# Tuning a nanobody against a GreA/GreB family elongation factor

The starting design was a 124-residue nanobody that laid its CDR3 along a strand of a GreA/GreB family elongation factor from Nannocystis, with CDR2 reaching an acidic patch alongside. All structures and binding changes here are a model's predictions, and none was observed experimentally.

Target sequence: MSGSKVQFGAKVKILNVDSKEEQTVQIVGPEEADMKQGRIAVNSPLARALLSHDVGDEVKVMMPAGSRTFRILEISYS

Starting nanobody: QVQLQESGGGLVQTGGSLRLSCKASGRTSSINTMAWSRQAPGKQREFVASINLRKGSTYYSGSVKGRFTVSRDNAKETVYLQMNDLKPEDSAVYYCAAYVKTASGRRYRLESYWGRGTQVTVSS

Backbone model:
Amino acid sequence: MSGSKVQFGAKVKILNVDSKEEQTVQIVGPEEADMKQGRIAVNSPLARALLSHDVGDEVKVMMPAGSRTFRILEISYS
Amino acid sequence: QVQLQESGGGLVQTGGSLRLSCKASGRTSSINTMAWSRQAPGKQREFVASINLRKGSTYYSGSVKGRFTVSRDNAKETVYLQMNDLKPEDSAVYYCAAYVKTASGRRYRLESYWGRGTQVTVSS
Repeated sequence: MSGSKVQFGAKVKILNVDSKEEQTVQIVGPEEADMKQGRIAVNSPLARALLSHDVGDEVKVMMPAGSRTFRILEISYS
Repeated sequence: QVQLQESGGGLVQTGGSLRLSCKASGRTSSINTMAWSRQAPGKQREFVASINLRKGSTYYSGSVKGRFTVSRDNAKETVYLQMNDLKPEDSAVYYCAAYVKTASGRRYRLESYWGRGTQVTVSS
């Protein structure tokens, strides 16, 4: 159970609850960020909102285009 | 491992109300979230409402927000959908779903279980 929370290095599949679009991101160090590859910096607004949350949690994120709500569908570590 | 039984569907006039129930059985303590979806003839199934059984948080589609309320009983084995101010476009088969957190190795995900559905028909 403790390994089920979002932490540094996680690949996290999320659902935008309004648009129904799904995406997968990986939480990485700031120097490894690459939006085209889905790598988000650990200090980014999205990563901060996801950290310490579990599968099934809904998180609200302030993004440049406005507030978004995401549901965590999957967390994996490889 | 989780079985779901919907009830409470039927025929109702525009502006009326219905209350749907979904009783879960089996390994119900493992359910993270329960939800309602609906499907009208010729249309794709669409999300209606959900409730996180752990935290109690709820979410609604825009088309039902303010008219429908999802809730749970104290035992967290039954969820309800209170449908008020019903409209003809609400006519559909309503499905209950349960989402169970599962783990396989270092992969954690929601797996879904679905009921057989209950018909709601709103006449004009």

Numbering is sequential along each chain, not an antibody scheme. In CDR3, binder R106, Y108 and L110 made backbone hydrogen bonds with target Y77, I75 and L73, respectively, much like an added β-strand. Binder R107 formed a salt bridge with target E74, as did K101 with target D54. In CDR2, binder R54 and K55 both paired with target D57.

Each round mutated the best binder so far, the parent sequence, and was compared with it.

## CDR3 along the target strand

In round 1, introducing K55->T/K101->I/R107->W was predicted to weaken binding sharply. These binder residues had formed salt bridges with target D57, D54 and E74, respectively, and all became neutral. The variant could not be placed reliably, so its contacts were unknown, but losing so much positive charge opposite an acidic surface was a plausible cause.

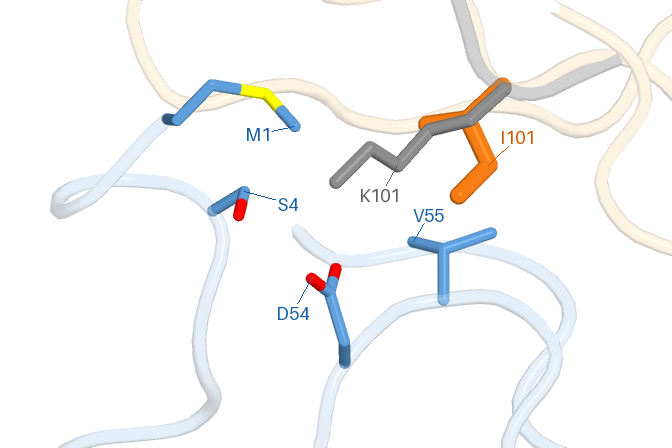
K101->I overlaid on the parent's pose near target M1, S4, D54 and V55, with the old side chain gray, the new one orange and target residues blue. Here and below, any dashes link polar atoms that lie close in one sampled model; the text goes by what most predictions agree on, which may be fewer bonds.

According to the prediction, round 2's S57->T/R106->G/Y108->A made the binder worse at holding the target. Binder S57 had no stable contact, but R106 had rested on target Y77, and Y108 on target G3, S4 and I75. No dependable pose emerged. Glycine and alanine can still make backbone hydrogen bonds, so lost packing and a floppier loop were likely explanations.

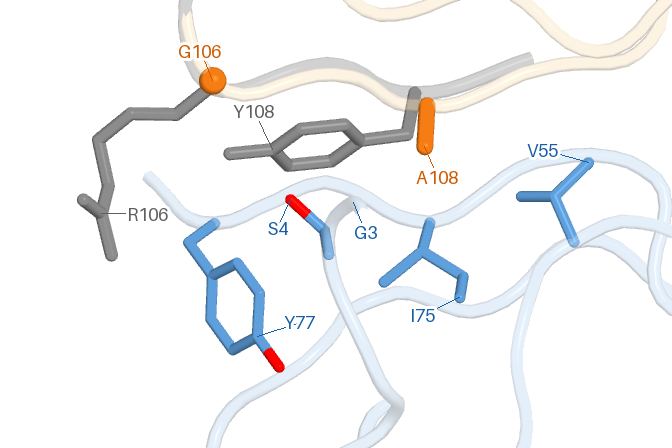
Y108->A and R106->G with target G3, S4, V55, I75 and Y77.

Round 3's R106->H/Y108->R/L110->V was a large predicted loss for binding. It changed every binder residue that paired with the strand's backbone, including L110, whose side chain had touched target V55 and G56. The pose was uncertain. Putting a charge where the aromatic ring had packed may have hurt, though no mutation could be blamed individually.

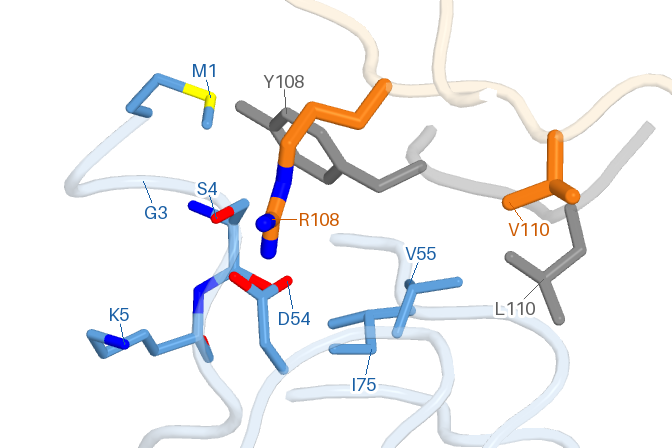
Y108->R and L110->V overlaid on the parent's pose near target G3, S4, V55 and I75.

Per the model, binding moved downward after K55->M/R106->I/L110->M in round 4. Binder position 55 gave up the charge that had paired with target D57, while the residues against target Y77 and V55 changed shape. With no trustworthy pose, nothing showed that the new hydrophobic side chains found compensating contacts. The starting design remained the parent.

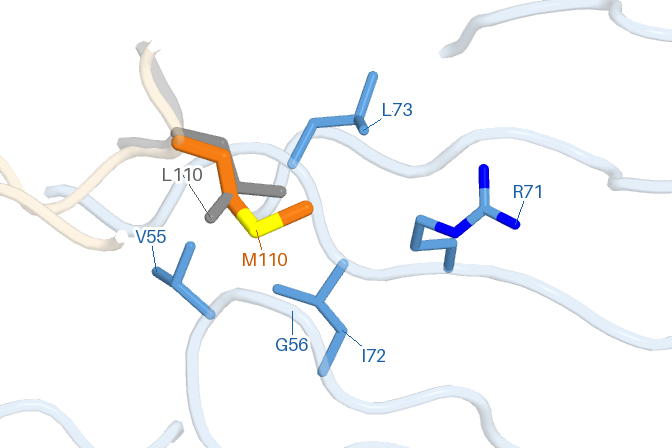
L110->M with target V55, G56, R71, I72 and L73.

## CDR2 at target E58 and the middle of CDR3

Introducing Y59->R/R107->M/Y108->W in round 5 was predicted to improve binding. Binder Y59 had only grazed target E58, whereas arginine formed a salt bridge with it, despite lying near the positive target R71. Binder W108 kept the backbone bond to target I75 and packed against target G3, S4 and now Y77.

Binder M107 still lay on target E74 and S76, and binder R109 took over the salt bridge to E74. Binder K55 lost its pairing with target D57, and K101 its packing on target M1. The new charge pair and larger ring plausibly outweighed those losses, and all three mutations were carried forward.

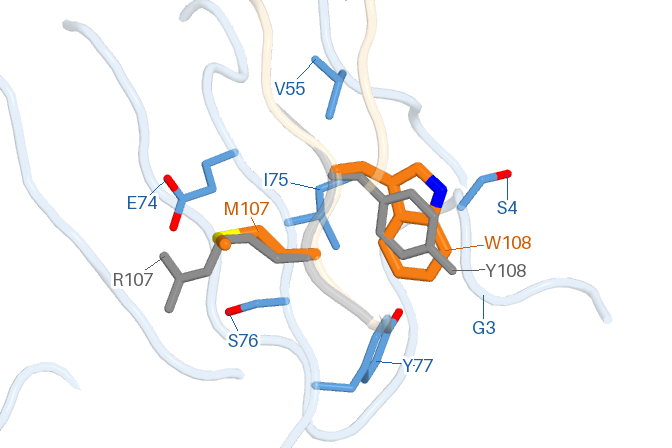
Y108->W and R107->M with target G3, S4, V55, E74, I75, S76 and Y77.

The prediction had round 6's K101->I/M107->F/L110->Y making the binder much worse at holding the target. Binder K101 had paired with target D54, M107 had lain on target E74 and S76, and L110 had fitted among target V55, G56, R71 and L73. The model found no convincing placement. Tyrosine may have crowded that niche, with the lost lysine charge adding to the cost.

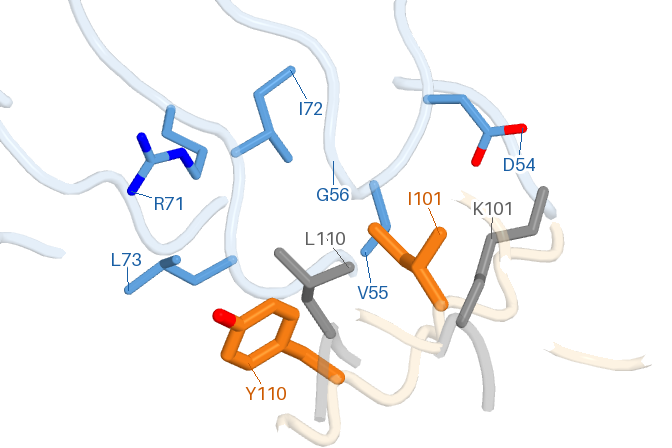
L110->Y and K101->I overlaid on the parent's pose near target D54, V55, G56, R71 and L73.

In round 7, R106->K/R109->Q/L110->F was a heavy loss for predicted binding. Binder R106 had hydrogen-bonded and packed with target Y77, and R109 had supplied the salt bridge to target E74, which neutral glutamine cannot form. The pose was unresolved, but a second setback with a ring at binder position 110 suggested limited room there.

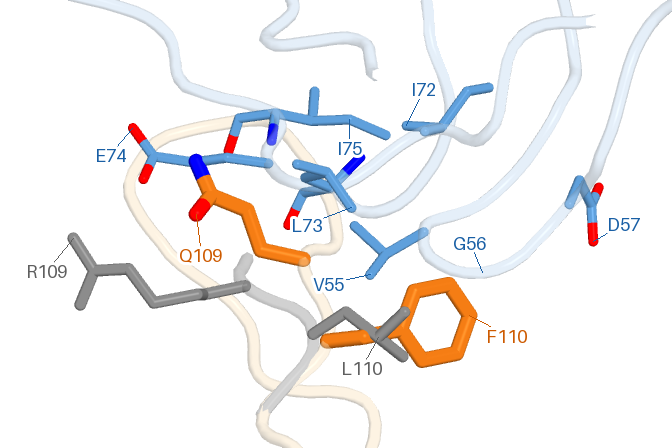
L110->F and R109->Q overlaid on the parent's pose near target V55, G56, L73 and E74.

Modelled binding moved strongly upward after S30->D/M107->R/L110->V in round 8. The restored binder R107 regained its salt bridge with target E74. Binder V110 kept the backbone bond to target L73 and packed on G56 and L73. Position 30 had no lasting contact before or after, but nearby binder N32 now touched target G56 and hydrogen-bonded to target D57 and the V55 backbone.

The smaller valine may have let CDR1 settle closer. It had also been in round 3's losing set, so any benefit depended on its company. This variant became the parent sequence.

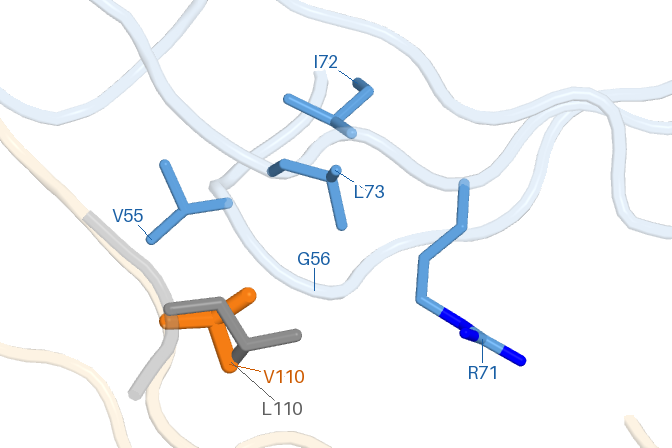
L110->V with target V55, G56, R71, I72 and L73.

## The acidic patch and target R71

In round 9, introducing R54->A/A103->V/R109->F was expected to weaken binding greatly. Binder R54 had formed salt bridges with target D54 and D57, and alanine reached neither. Binder V103 lost the touch that alanine had made on target M1, while F109 packed on target E74 as arginine had. New hydrogen bonds from binder R45 to target K20 and binder S50 to target E58 did not compensate. Losing R54's charge was the likeliest cause.

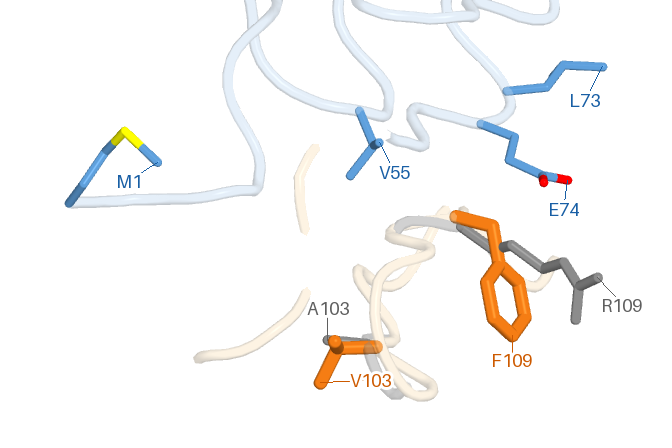
R109->F and A103->V with target M1, V55, L73 and E74.

According to the model, round 10's S50->T/N52->Y/Y99->M left the binder far worse at holding the target. Binder S50 had just brushed target E58, N52 had hydrogen-bonded to target D57, and Y99 had packed and hydrogen-bonded with target R71. No reliable complex resulted. Tyrosine was perhaps too bulky for asparagine's place, and methionine lacked a flat ring to lay against the arginine.

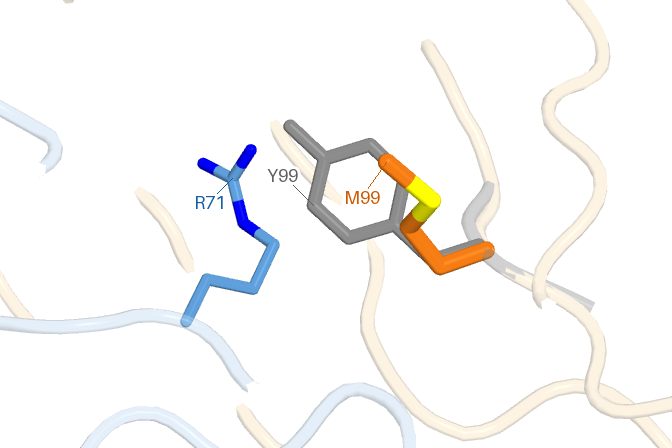
Y99->M overlaid on the parent's pose beside target R71.

Round 11's N32->S/Y99->M/R107->G was a major predicted loss for binding. It shortened the binder's amide at target V55, G56 and D57, removed the ring at target R71, and deleted the side chain paired with target E74. The binder's position was uncertain, and with all those sites disturbed together, the cost could not be apportioned.

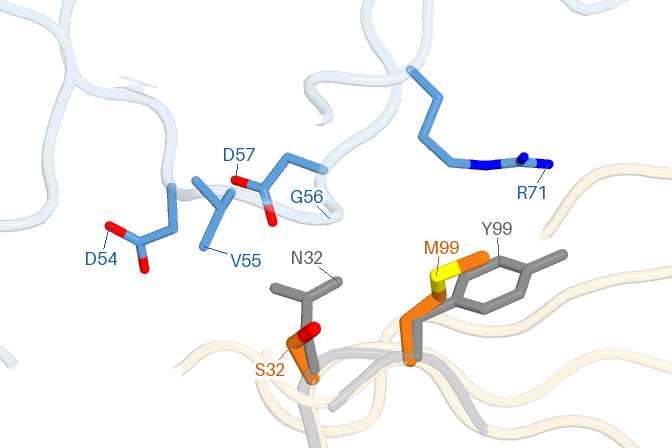
Y99->M and N32->S overlaid on the parent's pose near target V55, G56, D57 and R71.

Per the model, binding moved steeply downward after R59->L/K101->M/R107->H in round 12. Binder R59 had packed on target V17 and paired with E58, K101 had rested on target V55, and R107 had paired with target E74. There was no credible pose to inspect. Since histidine is mostly neutral, this probably echoed round 1, stripping positive charge from the face that met the target's acids.

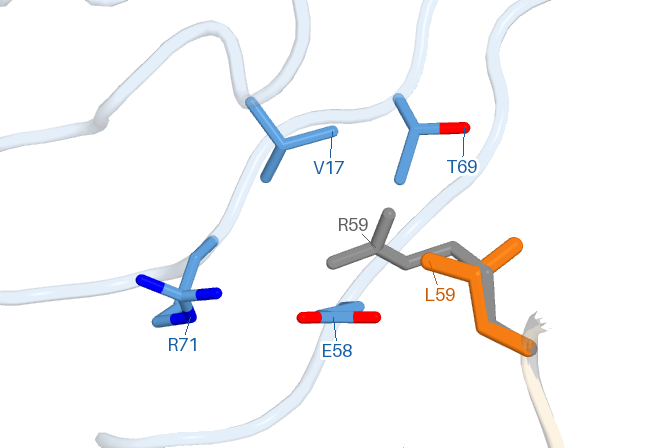
R59->L overlaid on the parent's pose near target V17, E58, T69 and R71.

## The flanks of CDR3

Introducing T102->E/R109->T/S112->R in round 13 was predicted to strengthen binding. Binder T109 packed on target E74 as arginine had, leaving the salt bridge to R107. Binder positions 102 and 112 made no persistent target contact before or after, and Y99 lost its hydrogen bond to target R71. The contacts did not explain the gain, though threonine's preference for β-strands might have helped. All three mutations joined the parent sequence.

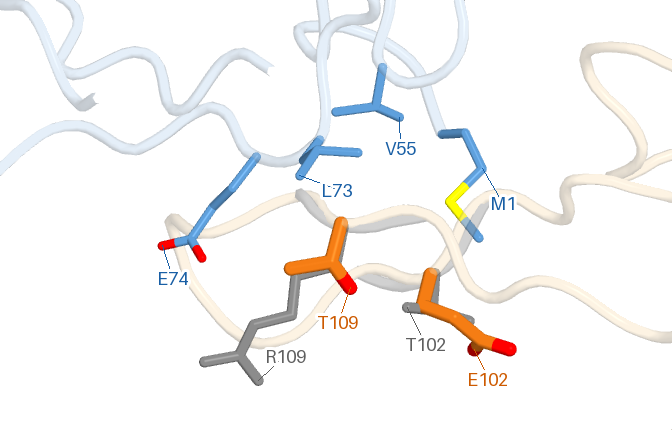
R109->T and T102->E with target M1, V55, L73 and E74.

By the prediction, round 14's Y99->I/R106->Y/T109->S made the binder worse at holding the target. Binder I99 still packed on target R71, and S109 on target E74. Binder Y106 kept the backbone pairing with target Y77 but lost arginine's packing and additional hydrogen bond there. Binder R112 also came near the like-charged target R71. Either the thinner contact at Y77 or that repulsion could have contributed.

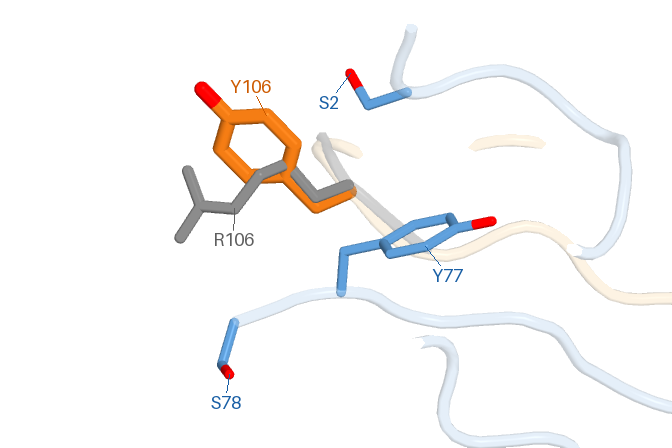
R106->Y with target S2, Y77 and S78.

## CDR1 and CDR2 around target G56 and D57

Round 15's N32->D/S50->D/Y99->S was a large loss for computed binding. None of the new residues held a target contact, so N32's hydrogen bonds and Y99's packing on target R71 disappeared. Binder N52 and R54 also let go of target D57, and K55 of target H53. Aspartate cannot donate hydrogen bonds as asparagine does, and the added negative charges were probably repelled by target D57 and E58.

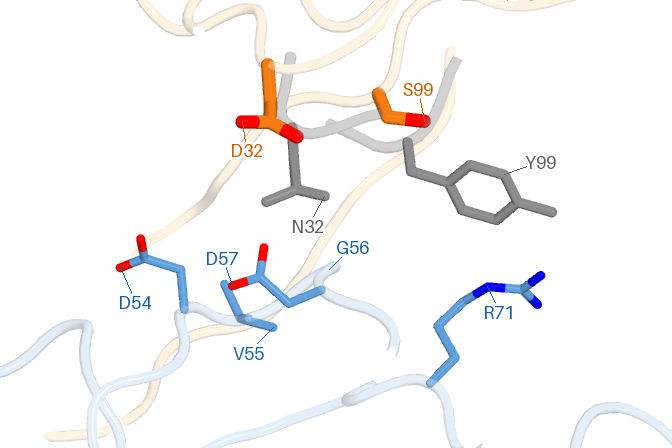
N32->D and Y99->S with target D54, V55, G56, D57 and R71.

In the model, binding fell a long way after N32->K/T33->H/R59->H in round 16. Binder K32 traded asparagine's contacts with target V55, G56 and D57 for a salt bridge to target D54. Binder H33 lost threonine's light touch on target G56, and H59 lost target V17 and E58. Binder K101 gained contact with target S4, but N52 and R54 came off the acidic patch. A new charge pair apparently could not replace the fitted network.

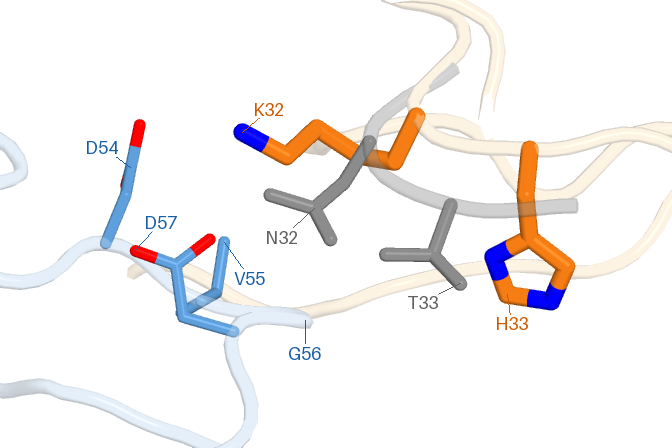
N32->K and T33->H with target D54, V55, G56 and D57.

Introducing S50->F/K55->M/Y99->P in round 17 was predicted to weaken binding severely. Binder F50 packed on target E58, which serine had scarcely reached, and R106 gained a hydrogen bond to the target S78 backbone. However, binder M55 merely skimmed target H53, where lysine had hydrogen-bonded to it and paired with target D57. Binder P99 left target R71, and the unchanged N32 lost its contacts, suggesting that the disturbance spread between loops.

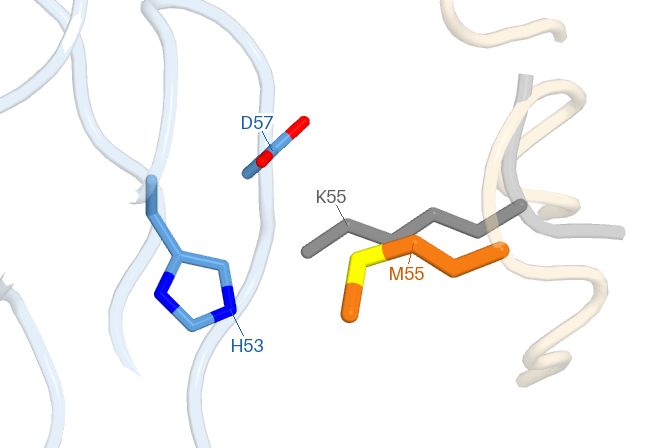
K55->M with target H53 and D57.

According to the prediction, round 18's N32->D/R59->L/V110->I made the binder far worse at holding the target. Binder I110 kept the backbone bond to target L73 and packed on G56 in place of V55. Binder D32 and L59 only grazed target G56 and E58, respectively, losing the earlier hydrogen bonds and salt bridge. Binder N52 and R54 again detached from the acidic patch, which pointed more toward the charge changes than the isoleucine.

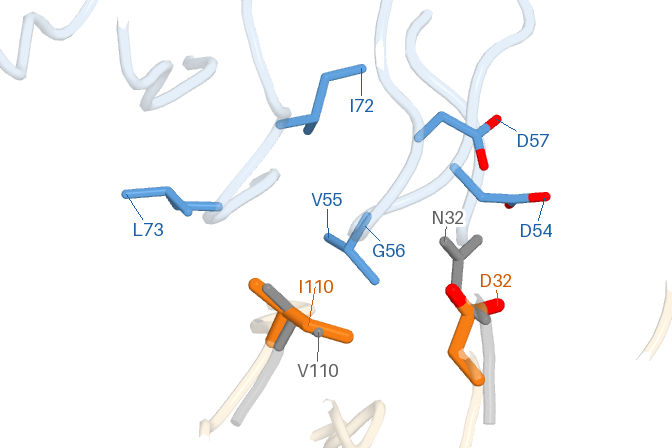
V110->I and N32->D with target D54, V55, G56, D57, I72 and L73.

## What this target wants from a binder

The best design was round 13's, carrying S30->D/Y59->R/T102->E/Y108->W/R109->T/L110->V/S112->R. Its predicted binding was far better than the start's, and its interface was modelled with confidence.

Final nanobody: QVQLQESGGGLVQTGGSLRLSCKASGRTSDINTMAWSRQAPGKQREFVASINLRKGSTRYSGSVKGRFTVSRDNAKETVYLQMNDLKPEDSAVYYCAAYVKEASGRRWTVERYWGRGTQVTVSS

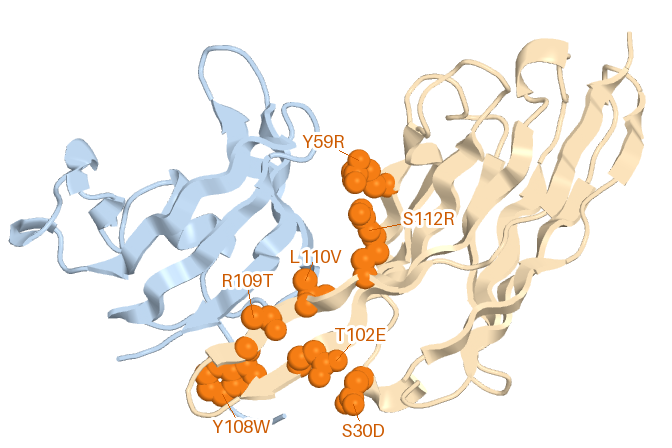
The whole final complex, target pale blue and binder pale orange, with side chains that differ from the start as orange spheres.

Mutations always came in groups, so individual preferences remain inferences. The predictions favored a CDR3 whose backbone paired with target L73, I75 and Y77. Along it, the binder did best with arginine at 106 against target Y77, tryptophan at 108 over target G3, S4, V55 and Y77, and a compact valine at 110. Target E74 appeared to want a positive partner, from binder 107 or 109. With R107 present, threonine sufficed at 109.

Around the acidic patch, the predictions favored binder R54, K55 and K101 facing target D54 and D57, and R59 facing target E58. They also favored small hydrogen-bonding amides at binder 32 and 52 beside target D57, and tyrosine at 99 against target R71.

They argued against neutralizing those basic residues around the patch, adding acids at binder 32 or 50, shrinking the ring at 108, or putting an aromatic side chain at 110.